A nanobody against thiamine biosynthesis protein ThiS

The target is thiamine biosynthesis protein ThiS from Planctomycetota, with the sequence: MIKTTIQITVNGESVALDAPATVATLIAKRQPRPPFAVEVNKKLVRRASYEATPLANGDTVEIVTLVGGG

The starting nanobody, numbered sequentially along its chain, is: QVQLQESGGGLVQAGGSLRLSCAASGRIIIILGYGWYRQAPGKERELVATILLSGSINYADSVRGRFTIARDNAKNTVYLQMNSLNPEDTAVYYCNAEIIEAGEEDYDEYWGQGTQVTVSS

Co-folded model of the target and the binder:
């Protein structure tokens, strides 16, 4: 079987994902250090929506690491 | 409790400019994004502009090229510079922000009370 891949941009770098992909699958692959926020195509995505938010070829994702002041 | 406070609204002649400000206060860990929305009488609230922590900015088509959104993270403040105003821009303008409060792991959405902008012909 041939799996379909999509190409997205994550923090300015090209990333390939197996389709179907969601924000949750991207986070599982990248394992960014908590706490962090995710923006897809210039829109903030709630943590509770990661599994329900599909990613498509050409999407732009920003994973913003949140560093507390102390 | 987090609060948002708008200022800078008022009456202005067509072709004029106004600068709106919105300051967030409270036990804030970080503000992930700000937005400006507006609602004219008898219309639904519409998005005007957003600015996210990453620096990503969006504008409604009706204001692109005339309005500029900017944020000052040190002051927990967002601005909306409104140039070349016309009567169709008359509305109550609302500040919105996505904020992680102290003790919380995810953000919540907060709204200001609104500030009136009136553009006379």
């Amino acid at each position: 079987m041939i799996k379909t891949t999509i190409q997205i941009t994550v923090n300015g770098e090209s990333v390939a994902l197996d389709a179907p992909a969601t924000v949750a699958t991207l986070i599982a692959k990248r394992q960014p250090r908590p706490p962090f926020a995710v923006e897809v195509n210039k829109k903030l995505v709630r943590r509770a929506s990661y599994e329900a938010t599909p990613l498509a070829n050409g999407d732009t994702v920003e994973i913003v690491t949140l560093v507390g002041g102390g | 409790q987090v609060q948002l406070q708008e200022s800078g609204g008022g009456l202005v002649q067509a072709g004029g400019s106004l600068r709106l400000s919105c300051a967030a206060s409270g036990r804030i860990i970080i503000i992930l994004g700000y937005g400006w929305y507006r609602q004219a009488p008898g219309k639904e609230r519409e998005l005007v502009a957003t600015i996210l922590l990453s620096g990503s900015i969006n504008y409604a088509d009706s204001v692109r090229g005339r309005f500029t959104i900017a944020r000052d993270n040190a002051k927990n403040t967002v601005y909306l510079q409104m140039n070349s105003l016309n009567p169709e821009d008359t509305a109550v303008y609302y500040c919105n922000a996505e904020i992680i409060e102290a003790g919380e792991e995810d953000y919540d959405e907060y709204w200001g009370q609104g500030t009136q902008v009136t553009v006379s012909s």

All structures and outcomes here are computed predictions, not laboratory measurements.

The effect of D106W, in the nanobody's CDR3, on binding is predicted to be negative. Asp106 hydrogen-bonds to the backbone of target Arg47, which lies in a helix, whereas the tryptophan variant cannot be placed reliably on the target. A bulky indole is probably a poor substitute for a small hydrogen-bond acceptor here. The starting sequence remains the working design.

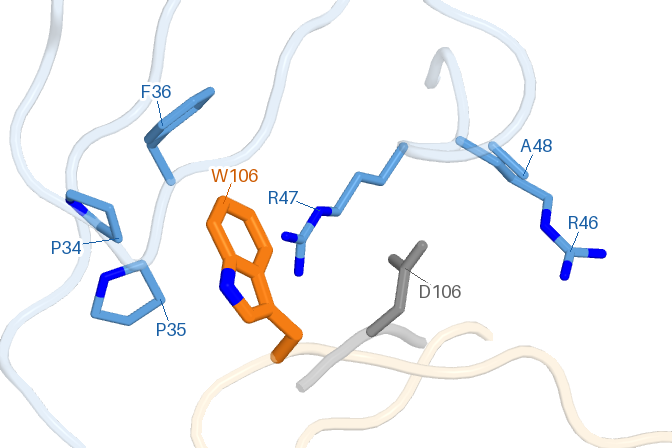
D106W near target Arg46, Arg47 and Ala48, with the old side chain in gray, the new one in orange and target residues in blue. In every panel, a dashed line is a polar contact in that particular model; some don't hold up in repeat predictions, and the text doesn't count them.

With S56Y in place in CDR2, predicted binding stays level. Tyrosine rests against target Lys42, as serine does. Nearby, binder Leu52 loses contact with target Lys43, and binder Ser54 loses its backbone hydrogen bond to target Glu39. The ring brings no net benefit, and serine stays.

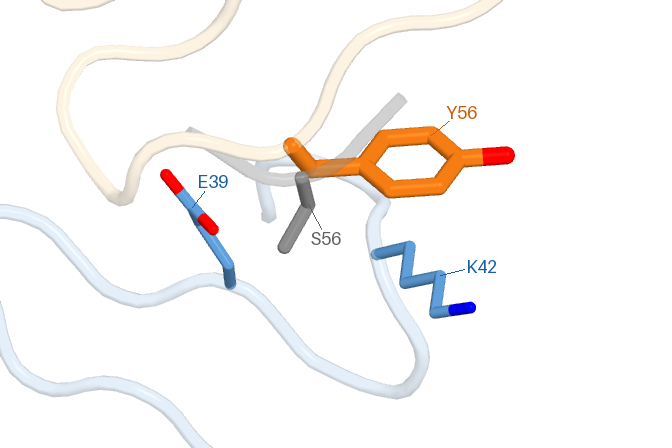
S56Y with target Glu39 and Lys42.

For S56Q, at the same position, the computed verdict is that binding worsens. The serine's contact with target Lys42 gives way to an uncertain binding arrangement. Size alone cannot be the reason, since the larger tyrosine is tolerated, and the contacts offer no other. Serine is again retained.

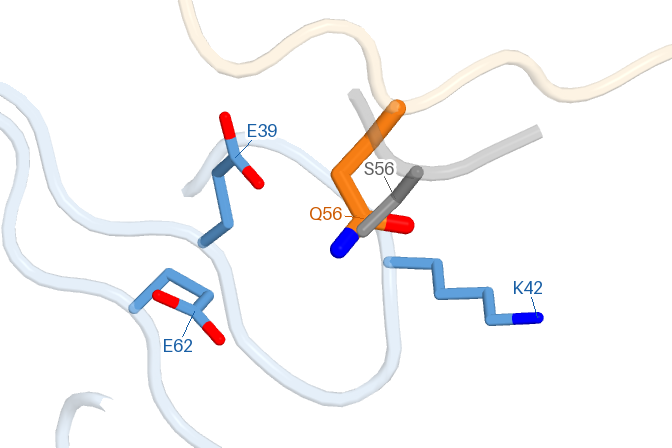
S56Q with target Glu39, Lys42 and Glu62.

E105V, in CDR3, is predicted to make no difference. Glutamate and valine both merely graze target Arg47, although binder Leu52 picks up a contact with target Leu44. Position 105 seems too peripheral for its charge to matter much, and the replacement is not adopted.

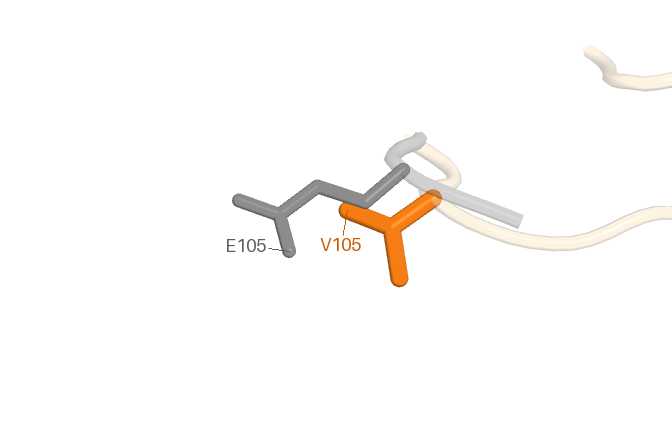
E105V, with no target residue near enough to be drawn.

Against the target, the Y107R variant is expected to perform worse than the working design. Tyr107, in CDR3, lies against target Leu44 and Arg46 and makes a backbone hydrogen bond to Arg46. With arginine, no dependable pose emerges. Losing the ring and bringing a positive charge toward Arg46 may both contribute, and tyrosine is kept.

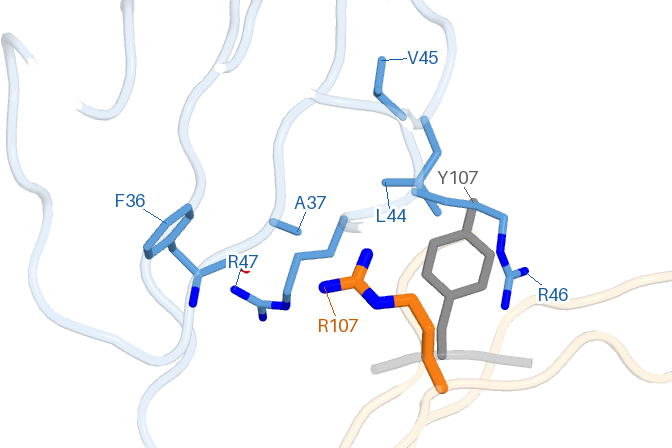
Y107R, overlaid on the earlier design's pose, with target Leu44, Val45, Arg46 and Arg47.

The next variant combines I30V in CDR1 with D106Y in CDR3, and its predicted affinity decreases. In the working design, Ile30 contacts target Leu66 and Asp106 bonds to the backbone of target Arg47, but the variant has no well-defined placement. The result echoes the tryptophan at 106, though the pair cannot separate the two effects. Neither replacement is kept.

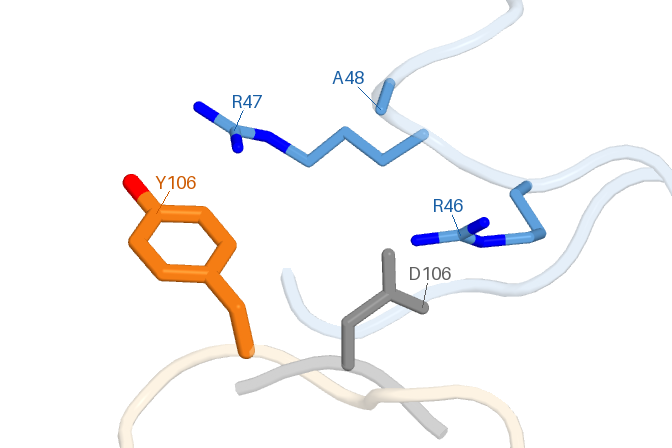
D106Y with target Arg46, Arg47 and Ala48.

The effect of I30V together with N58D, in CDR2, on modelled binding is positive. Valine preserves the contact with target Leu66, and aspartate, like asparagine, sits against target Lys42. A negative charge beside that lysine could help, but no salt bridge appears and neither replacement can be credited alone. Both enter the working design. Valine's acceptability here points to D106Y as the likelier liability in the previous variant.

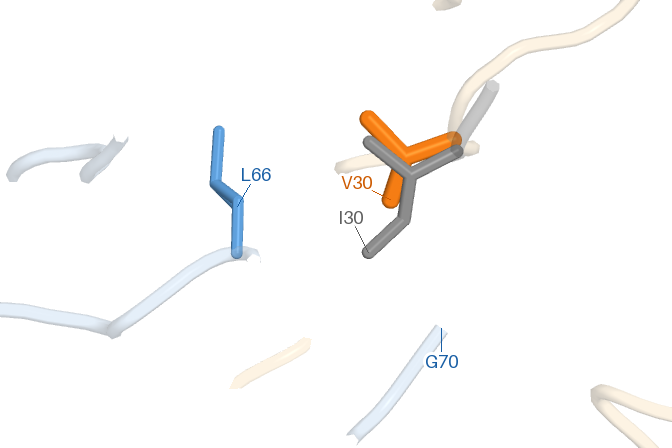
I30V with target Leu66 and Gly70.

With V30N and D106W in place, predicted binding falls sharply. Val30 had contacted target Leu66 and Asp106 the backbone of target Arg47; now the complex has no convincing pose. D106W is already unfavorable alone, and a polar amide beside Leu66 may add to the cost, though its share is unknown. Both replacements are discarded.

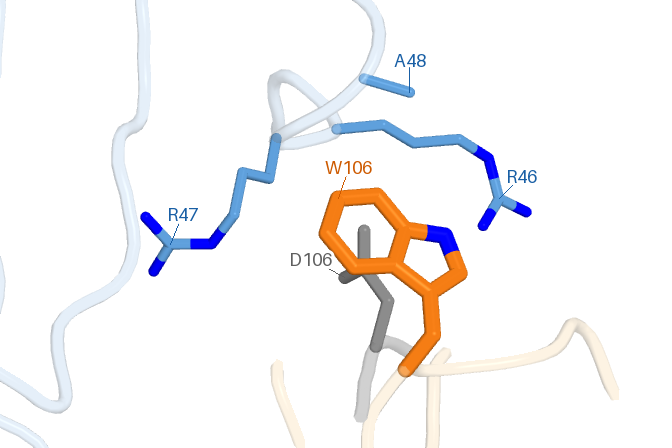
D106W, overlaid on the earlier design's pose, with target Arg46, Arg47 and Ala48.

For L53I, in CDR2, the computed verdict is improved binding. Both isomers pack against Val64 on a target strand, and the neighboring binder Leu52 now also reaches target Leu44. Isoleucine branches closer to the backbone, which may seat this loop more snugly on the nonpolar surface. Ile53 joins the working design.

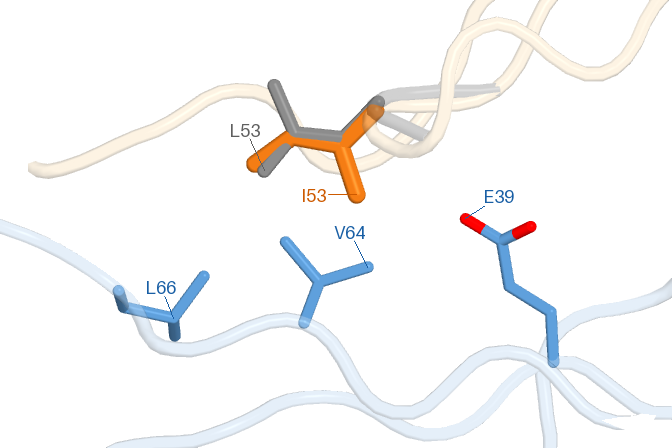
L53I with target Glu39, Val64 and Leu66.

I29V, in CDR1, makes no predicted difference. Neither isoleucine nor valine holds a lasting contact with the target, so removing a methyl group presumably changes little at the interface. Ile29 stays.

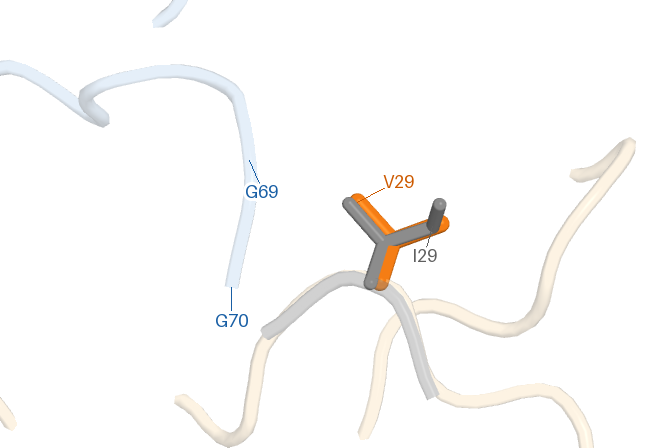
I29V with target Gly69 and Gly70.

Against the target, the I53H variant is expected to perform far worse than the working design. Isoleucine covers target Val64, whereas histidine leaves the nanobody without a reliable placement. A flat, polar imidazole appears ill suited to a site that accepts branched hydrocarbon side chains. Isoleucine is retained.

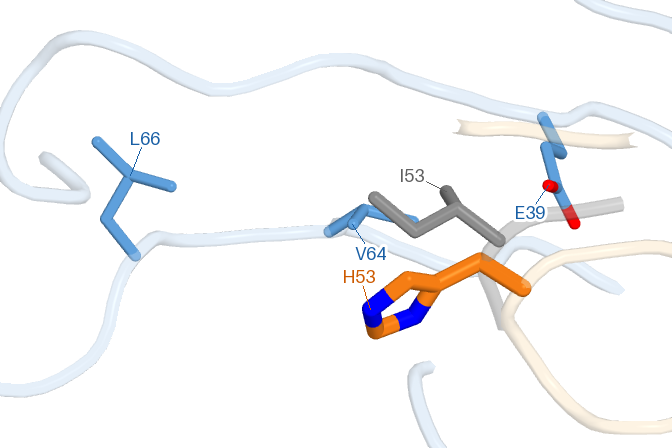
I53H with target Glu39, Val64 and Leu66.

The D106E variant's predicted affinity is maintained. Glutamate gives up the aspartate's hydrogen bond to the backbone of target Arg47 and only brushes target Arg46 and Arg47. That bond is therefore apparently dispensable, and what the two acids share, a negative charge near these arginines, may matter more. The working design keeps aspartate.

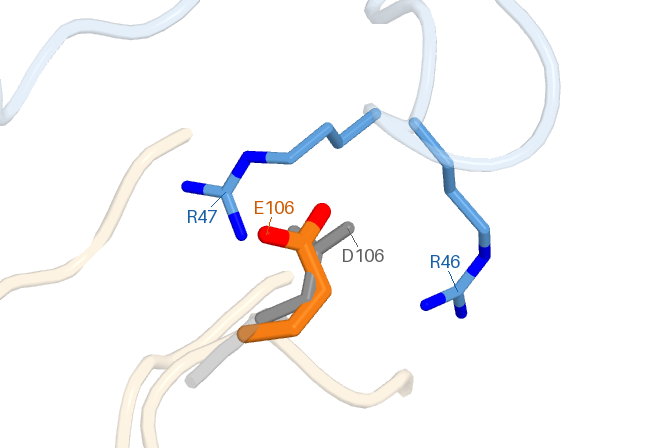
D106E with target Arg46 and Arg47.

The combined effect of D58E and Y107E on binding is predicted to be negative. Glu58 still lies against target Lys42. Glu107 touches target Arg46 but lacks the tyrosine's backbone hydrogen bond to it and its packing on target Leu44.

The rest of the interface shifts too. Binder Glu98 gains a salt bridge to target Arg46, binder Ile53 a backbone hydrogen bond to target Glu39, and binder Ser56 a contact with target Lys42. Meanwhile, binder Leu52 leaves target Leu44, and hydrogen bonds are lost between the binder Ile57 backbone and target Lys42 and between binder Asp106 and the target Arg47 backbone. Removing the ring is a plausible cause of the decline, as with Y107R, but D58E may contribute. Neither is carried forward.

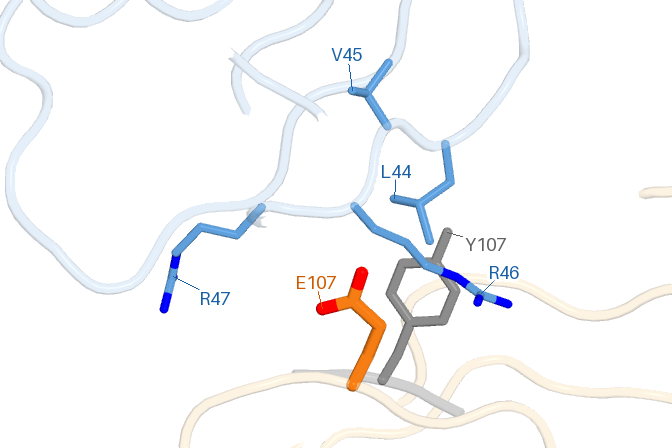
Y107E with target Leu44, Val45, Arg46 and Arg47.

With D106R in place, modelled binding falls steeply. The hydrogen bond to the backbone of target Arg47 disappears, and the new arginine finds no stable partner. Binder Tyr107 gains hydrogen bonds to the backbone of target Val45 and Arg46, but these do not compensate. Since glutamate sheds the same Arg47 bond without penalty, repulsion from the target's arginines is the likelier explanation. Asp106 stays.

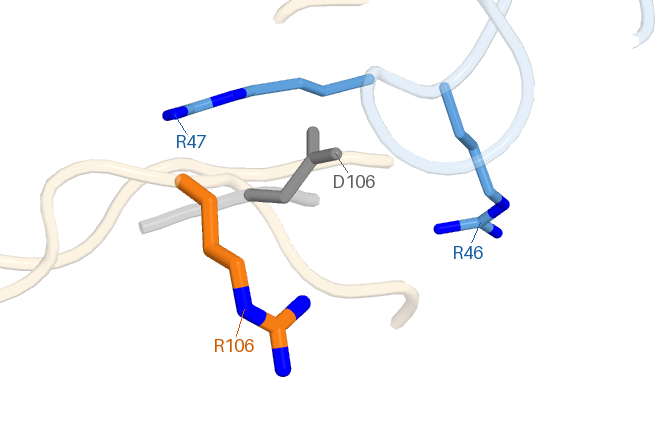
D106R with target Arg46 and Arg47.

For I53K, the computed verdict is much weaker binding. In place of isoleucine's packing on target Val64, there is no trustworthy pose. Target Glu39 is close by, yet a positive charge brings no benefit. As with histidine, the likely problem is a polar group at a nonpolar contact, and isoleucine remains.

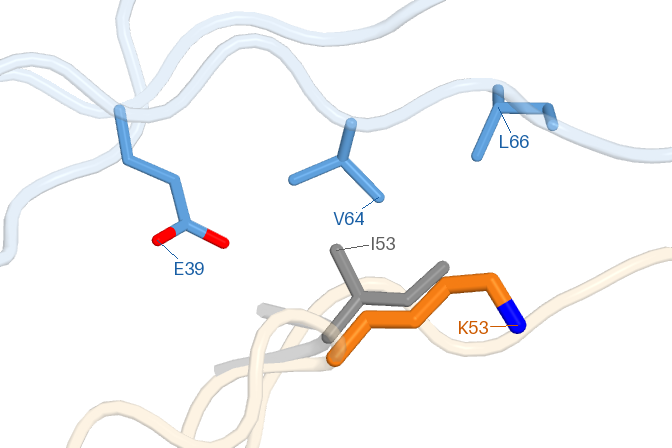
I53K with target Glu39, Val64 and Leu66.

V30Y, in CDR1, is predicted to be better. By this stage Val30 only skims target Leu66, while tyrosine packs against both Leu66 and Val67 of the same target loop. The broad ring probably covers nonpolar surface that valine is too short to reach. Tyr30 is adopted.

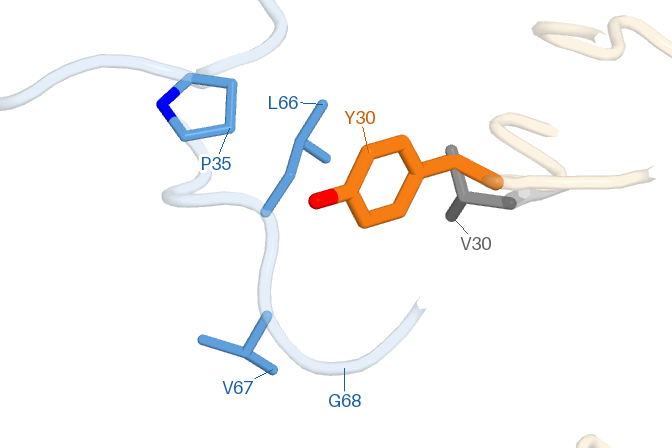
V30Y with target Pro35, Leu66, Val67 and Gly68.

This working design is the best overall, differing from the start by I30Y, L53I and N58D. It is predicted to bind far better than the starting nanobody, although confidence in its modelled interface is only moderate. Its sequence is: QVQLQESGGGLVQAGGSLRLSCAASGRIIYILGYGWYRQAPGKERELVATILISGSIDYADSVRGRFTIARDNAKNTVYLQMNSLNPEDTAVYYCNAEIIEAGEEDYDEYWGQGTQVTVSS

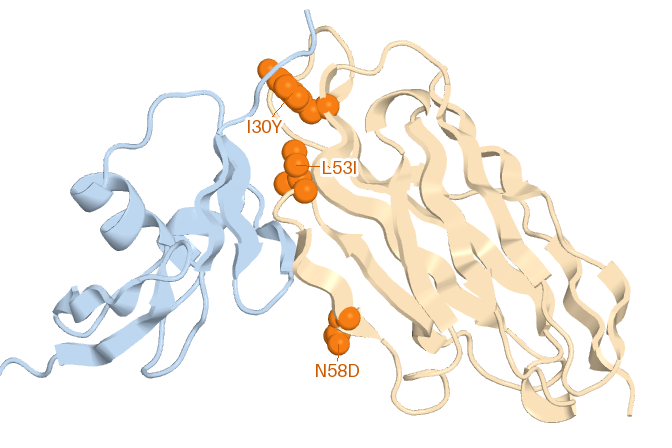
The whole final complex, with the target in pale blue, the nanobody in pale orange and the side chains that differ from the start as orange spheres.

Against ThiS, the predictions favor nonpolar packing on the target's exposed leucines and valines. Binder position 30 does best with tyrosine reaching target Leu66 and Val67, while position 53 does best with isoleucine on target Val64. Tyrosine is preferred at binder position 107, where it spans target Leu44 and Arg46. Binder Leu32, against target Ala37, Leu44 and Leu66, and binder Leu52, against target Glu39 and Lys42 through Leu44, complete this surface, though neither is varied.

Around that packing, the predictions favor acidic residues facing the target's basic ones: aspartate or glutamate at binder position 106 near target Arg47, and possibly aspartate at 58 beside target Lys42. Untested positions add further modelled contacts. Binder Ser54 hydrogen-bonds to target Glu39, the binder Ile57 backbone bonds to target Lys42, binder Glu98 rests on target Leu44, and binder Asp108 forms a salt bridge with target Arg46.

The predictions disfavor histidine or lysine at binder position 53, large aromatics or arginine at 106, a charged residue in place of Tyr107, and glutamine at 56. The replacements tried at positions 29 and 105, which have little contact with the target, offer no expected gain.